The starting design was an 80-residue minibinder that laid two helices against its target, 2-oxo-4-hydroxy-4-carboxy-5-ureidoimidazoline decarboxylase from a protostome. All structures and outcomes here were computed rather than measured, so every verdict on binding is a prediction from a modelled interface.

Target sequence: MSLSMDSVNAMGYDNFINTFRNVVEHCPLAAASVWADRPFSSEKDLGEAFGAFLDSLSNNGKEGVLRLHPDLAGRIAKSGTLSKESSLEQSQAGLLDLTEDEQKQLGERNKLYQDKFGFPFVICVRENKKNAIIQGIKERLEHTKEEECEIGVENVKRIALLRIHDIFQ

Starting binder sequence: DDDDDDDEIIIEEFRELMEEIAELFVEARKYEEKGESEPLADALRALMKEVLEGEMSEETLEKARKKLKKLKKKLAKIKQ

The binder's first helix ran from target Arg75, which paired with binder Asp5 and Glu8, past target His26 and Pro28, to a patch formed by target Tyr13, Asp14 and Ile17. The second helix covered target Leu29 and set binder Leu52 against the target helix bearing Gly61 and Gly64. Each mutant was made from the best design so far and compared with it; replacements always refer to binder residues.

The first mutant carried Glu53Asn, at a second-helix residue that hydrogen-bonded to target Ser58. It came out far behind in the prediction, with no reliable placement on the target. The shorter, neutral side chain may have served this site poorly, but there were no contacts to show how.

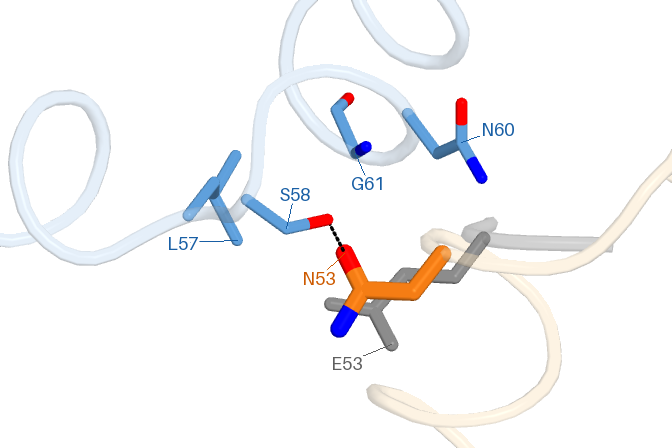
Glu53Asn near target Ser58, Asn60 and Gly61, with the old side chain gray, the new one orange and target residues blue. In every panel, a dashed line is a polar contact in that particular model; the description keeps to bonds found in a majority of the models.

Val26Arg changed a first-helix residue that rested on target Asp14 and Ile17. The modelled interface deteriorated sharply. Arginine kept both contacts and added a salt bridge to target Asp14 and a hydrogen bond to target Asn18, but it also approached target Arg21. Charge repulsion, or the loss of a compact nonpolar group, may have outweighed the new bonds.

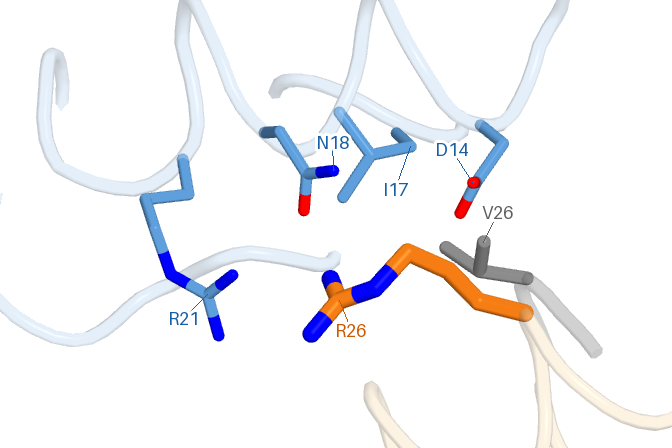
Val26Arg among target Asp14, Ile17, Asn18 and Arg21.

Glu8Leu, Arg15Ser and Leu52Phe came together. Glu8 had paired with target Arg75, Arg15 had met target His26 and Leu68, and Leu52 had nestled among target Cys27, Leu57, Gly61, Gly64 and Val65. By the model, this mutant was much less likely to bind, and its position was uncertain. Lost polar bonds or a crowded phenylalanine could have been responsible.

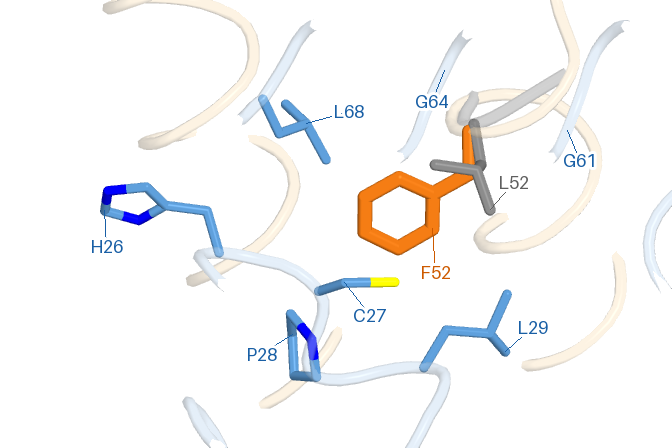
Leu52Phe laid onto the earlier pose, near target Cys27, Gly61, Gly64 and Leu68.

Met48Ile altered a second-helix residue lying against target Leu29. The mutant fell far behind in the prediction and found no dependable pose. Isoleucine is also hydrophobic, but it branches close to the backbone and perhaps could not fit where flexible methionine did.

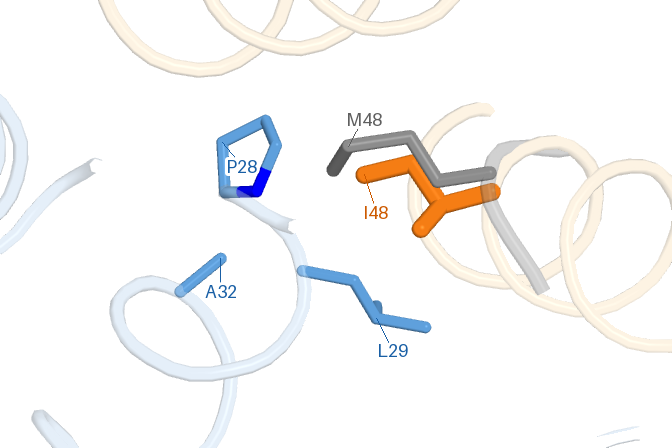
Met48Ile laid onto the earlier pose, beside target Pro28, Leu29 and Ala32.

The next mutant combined Val26Trp, Arg29Leu and Lys49Ile. Val26 had touched target Asp14 and Ile17, Arg29 had packed and hydrogen-bonded with target Tyr13, and Lys49 had leaned on target Leu29. The modelled interface deteriorated greatly. Tryptophan traded target Ile17 for Asn18, and the other two residues kept their partners, though without the hydrogen bond. Binder Leu52 also lost target Cys27. No single cause could be assigned, and the starting design still stood.

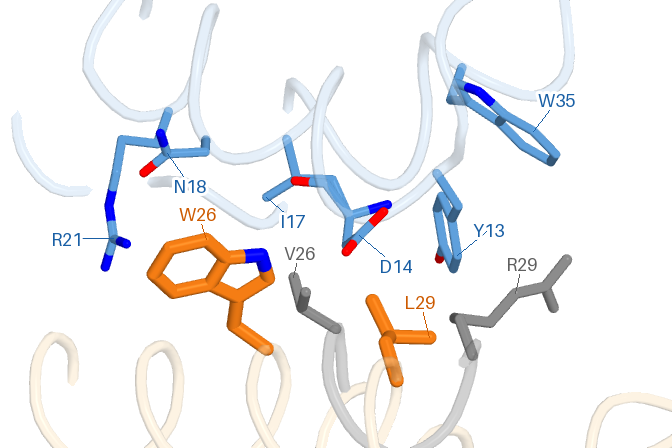
Val26Trp and Arg29Leu against target Tyr13, Asp14, Ile17 and Asn18.

Asp7Tyr changed a residue early in the first helix that had no consistent partner. This mutant came out ahead in the prediction and became the best design so far. The tyrosine packed against target Gln114 and hydrogen-bonded to it, while binder Ile11 gained contact with target Arg67. A long ring with a polar tip apparently reached surface that aspartate could not.

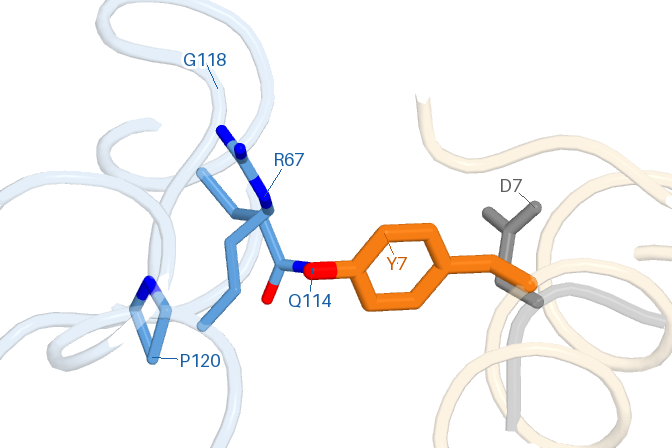
Asp7Tyr near target Arg67, Gln114 and Pro120.

Arg15Ile, Phe25Met and Arg29His were then made along the first helix. In the Tyr7 design, Arg15 touched target His26 and Leu68 and hydrogen-bonded to the backbone of target Leu68 and His69. Phe25 lay on target Tyr13, Ile17 and Ala32, and Arg29 on Tyr13. The modelled interface improved, and all three replacements were carried forward with Tyr7. Ile15 kept only target His26, Met25 kept Tyr13 and Ala32, and His29 stayed on Tyr13. Contacts had mostly been lost, so they did not explain the gain.

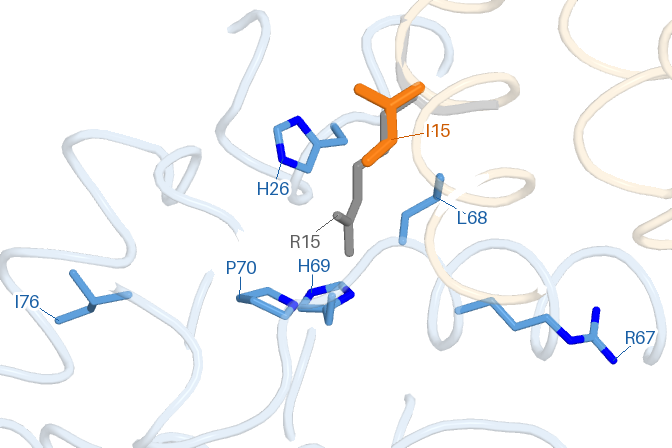
Arg15Ile beside target His26, Leu68 and His69.

Met56Val shortened a residue in the loop after the second helix, where it lay against target Arg67. The prediction was essentially unchanged. Valine only grazed the arginine, suggesting that this contact mattered little. Met56 was retained.

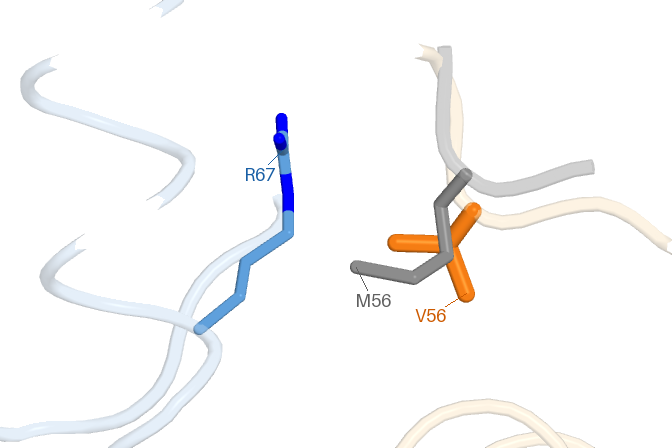
Met56Val next to target Arg67.

Met18Gln replaced a first-helix residue that by now just brushed target His26, Cys27, Pro28 and Leu29. The mutant was less likely to bind, by the model. Glutamine did settle against target Pro28, but its polar amide may have been a poor match for this largely nonpolar stretch.

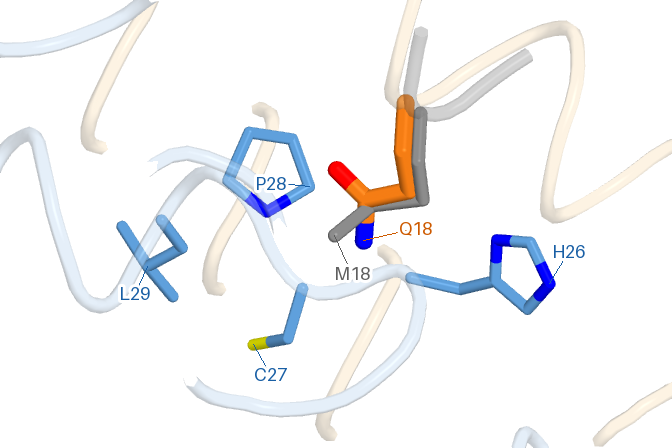
Met18Gln facing target His26, Cys27, Pro28 and Leu29.

Glu53Asn was made again, now in the best design so far, where glutamate still hydrogen-bonded to target Ser58. The modelled interface deteriorated severely. This time a pose emerged, in which asparagine bonded to both target Ser58 and the backbone of target Gly61. Those bonds did not account for the loss, and showed that extra hydrogen bonds need not raise predicted affinity.

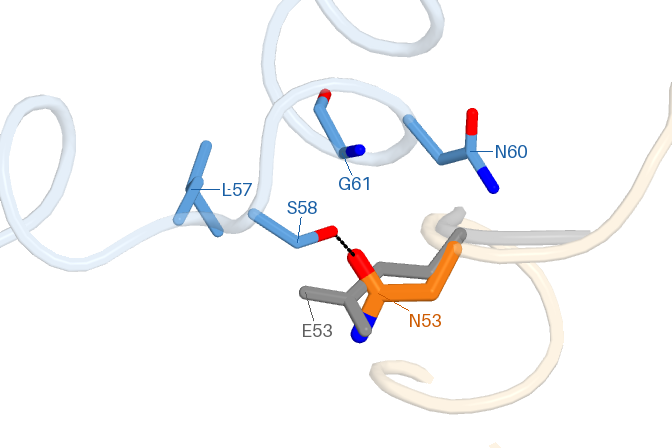
Glu53Asn with target Leu57, Ser58, Asn60 and Gly61.

Ala22Ile, Leu52Ile and Glu53Val formed the next mutant. Ala22 had touched target Pro28, Leu52 had occupied its site around target Gly61 and Gly64, and Glu53 had bonded to target Ser58. The combination came out behind in the prediction. Ile22 added target Ile17, Val53 lay on target Asn60, and Ile52 gained target Leu29 but lost Cys27, Leu57 and Val65. Binder Met25 and Val26 also lost contacts, so the branched side chains may together have disturbed how the helices were seated.

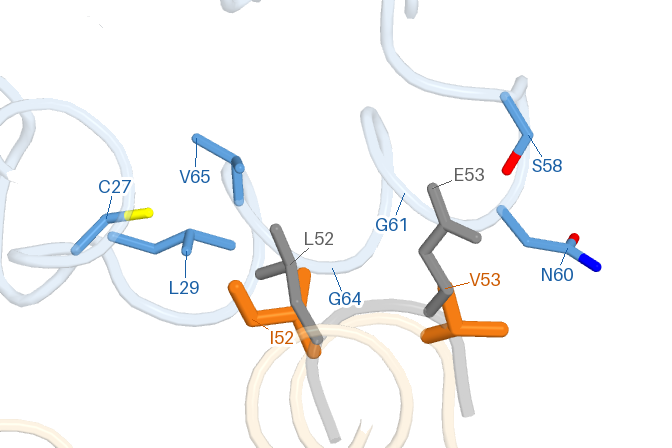
Leu52Ile and Glu53Val near target Leu29, Ser58, Asn60, Gly61 and Gly64.

Asp5Glu, Glu8Asp and Glu19Asp changed the lengths of three acidic side chains. Asp5 no longer had a regular partner, while Glu8 and Glu19 formed salt bridges with target Arg75 and Arg21, respectively. The mutant drew about level in the prediction and was not kept. Both bridges survived, and Glu5 skimmed target Arg75. Charge seemed to matter more than exact length here.

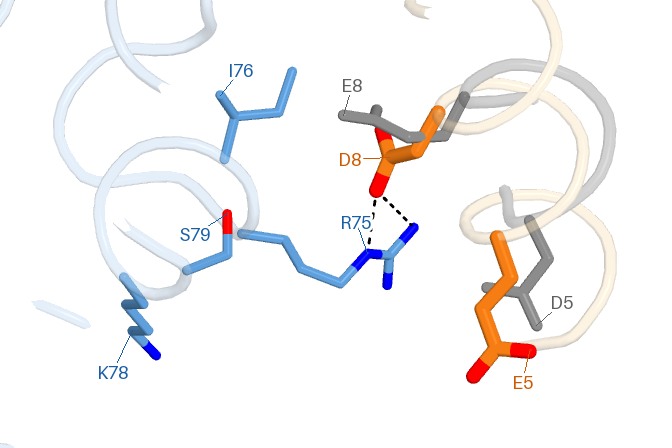
Glu8Asp and Asp5Glu near target Arg75, Lys78 and Ser79.

Glu23Asp shortened a first-helix residue with no lasting target contact. By the model, binding was about as likely as before, and Glu23 stayed. Aspartate formed a salt bridge with target Arg21, but that arginine already paired with binder Glu19, and a second partner may have added little.

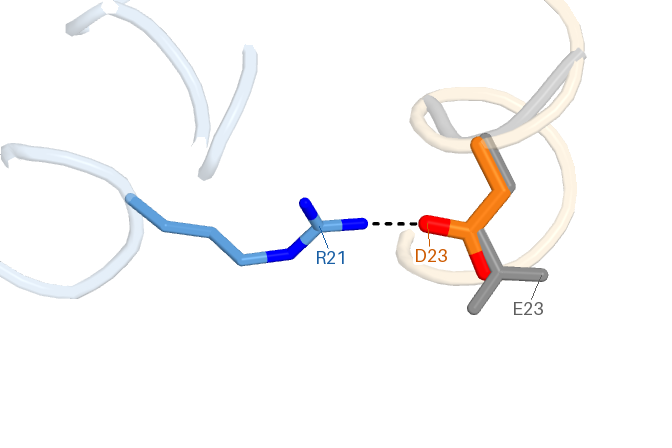
Glu23Asp beside target Arg21.

Met18Glu, Leu52Val and Glu53Lys were introduced together. The original residues had, in turn, grazed the target around Pro28, filled the site at target Gly61 and Gly64, and bonded to target Ser58. The mutant came out far behind in the prediction, and the model could not place it with confidence. A charge against nonpolar surface, a smaller hydrophobic group and a charge reversal were all plausible causes.

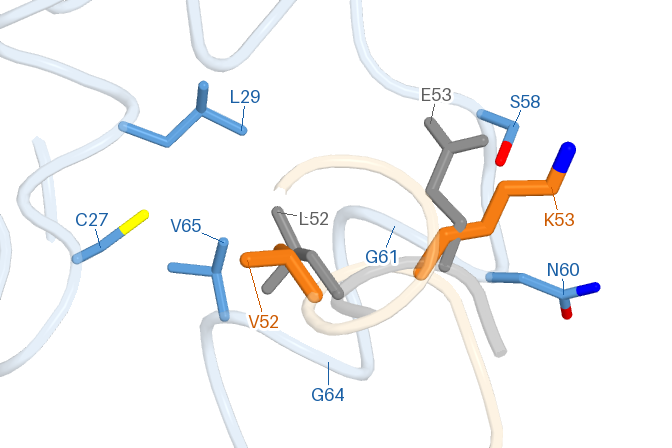
Leu52Val and Glu53Lys near target Cys27, Ser58, Gly61 and Gly64.

Leu52Thr changed only the residue seated among target Cys27, Leu57, Gly61, Gly64 and Val65. Binding became much less likely, by the model, and the binder took a different pose. Threonine now touched target Cys27 and Leu68 and hydrogen-bonded to the backbone of target His26, while its own backbone bonded to that of target Leu29. Glycines leave room on a helix surface, and leucine probably anchored the binder by filling it, which small, polar threonine could not do.

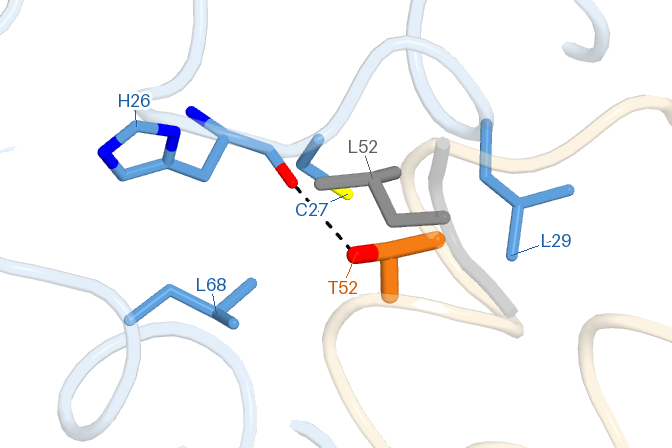
Leu52Thr near target His26, Cys27, Leu29 and Leu68, with the old binder laid onto the new pose.

Another mutant joined Glu8Met, Glu23Asp and Leu52Arg. Glu8 had paired with target Arg75, Glu23 had been free, and Leu52 had sat in its nonpolar hollow. The modelled interface deteriorated drastically, leaving no trustworthy pose. Since Glu23Asp alone had made little difference, the likelier causes were the lost salt bridge and a long, charged side chain in leucine's place.

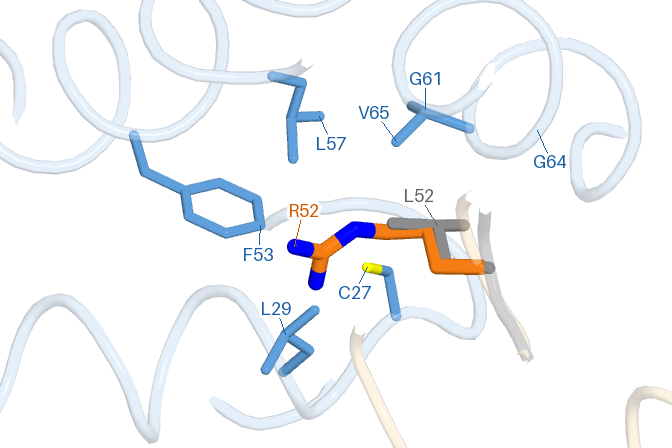
Leu52Arg laid onto the earlier pose, among target Cys27, Leu57, Gly61, Gly64 and Val65.

Met25Phe restored the starting residue where methionine touched target Tyr13 and Ala32. It came out behind in the prediction. The ring regained target Ile17, but binder Val26 lost its contact with target Tyr13. Flexible methionine may have let its neighbour sit better, and this single replacement suggested that it had contributed to the earlier threefold change.

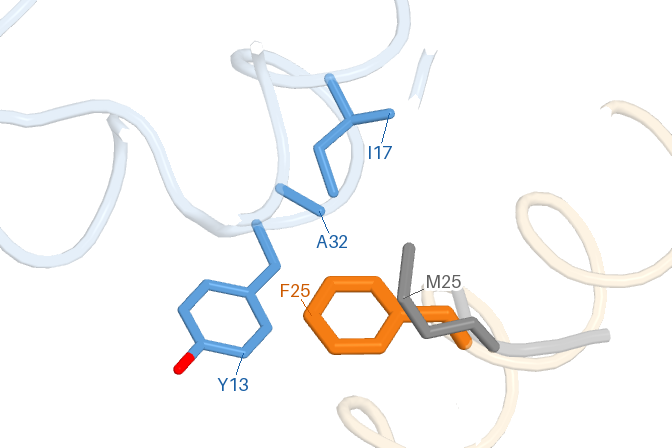
Met25Phe against target Tyr13, Ile17 and Ala32.

Glu8Ile put a hydrophobic residue in place of the acid paired with target Arg75. The model found this mutant far less likely to bind and gave it no secure position. Aspartate had been tolerated here, whereas every mutant with an uncharged residue had fared badly, so the salt bridge was probably important.

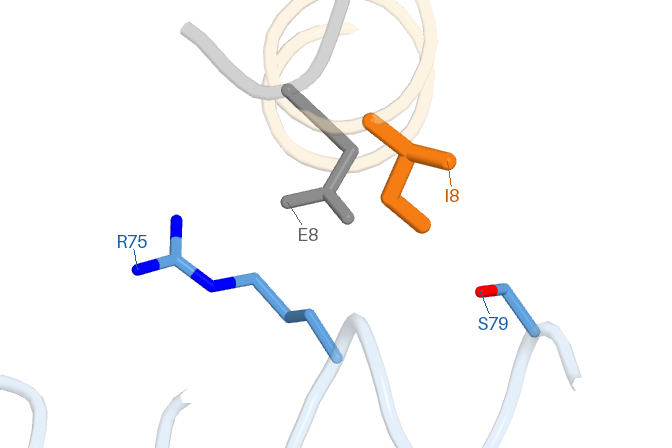
Glu8Ile near target Arg75 and Ser79.

The best design overall carried Asp7Tyr, Arg15Ile, Phe25Met and Arg29His. It came out far ahead of the starting design in the prediction, with a confidently modelled interface.

Final binder sequence: DDDDDDYEIIIEEFIELMEEIAELMVEAHKYEEKGESEPLADALRALMKEVLEGEMSEETLEKARKKLKKLKKKLAKIKQ

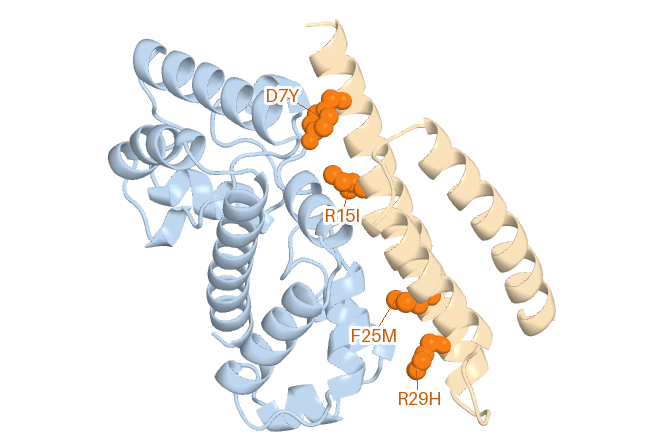
The final complex, with the target pale blue, the binder pale orange and side chains that differ from the start as orange spheres.

For this target, the predictions favored a hydrophobic centre flanked by a few polar contacts. On the binder's second helix, they favored leucine at position 52 in the hollow by target Gly61 and Gly64, methionine at 48 on target Leu29, and glutamate at 53 beside target Ser58. On the first helix, they favored tyrosine at 7 reaching target Gln114, an acid at 8 for target Arg75, methionine at 18 and 25, and compact valine at 26 against target Tyr13, Asp14 and Ile17. Binder Ile15 and His29 belonged to the best design but were never tested alone, and either acid at 19 kept the bridge to target Arg21.

The predictions disfavored removing the charge at binder position 8, putting polar side chains at 18 or 52, and using bulky ones at 26, isoleucine at 48 or asparagine at 53. Added hydrogen bonds and salt bridges were not enough in themselves; the model preferred designs that extended the interface while leaving its close-fitting centre intact.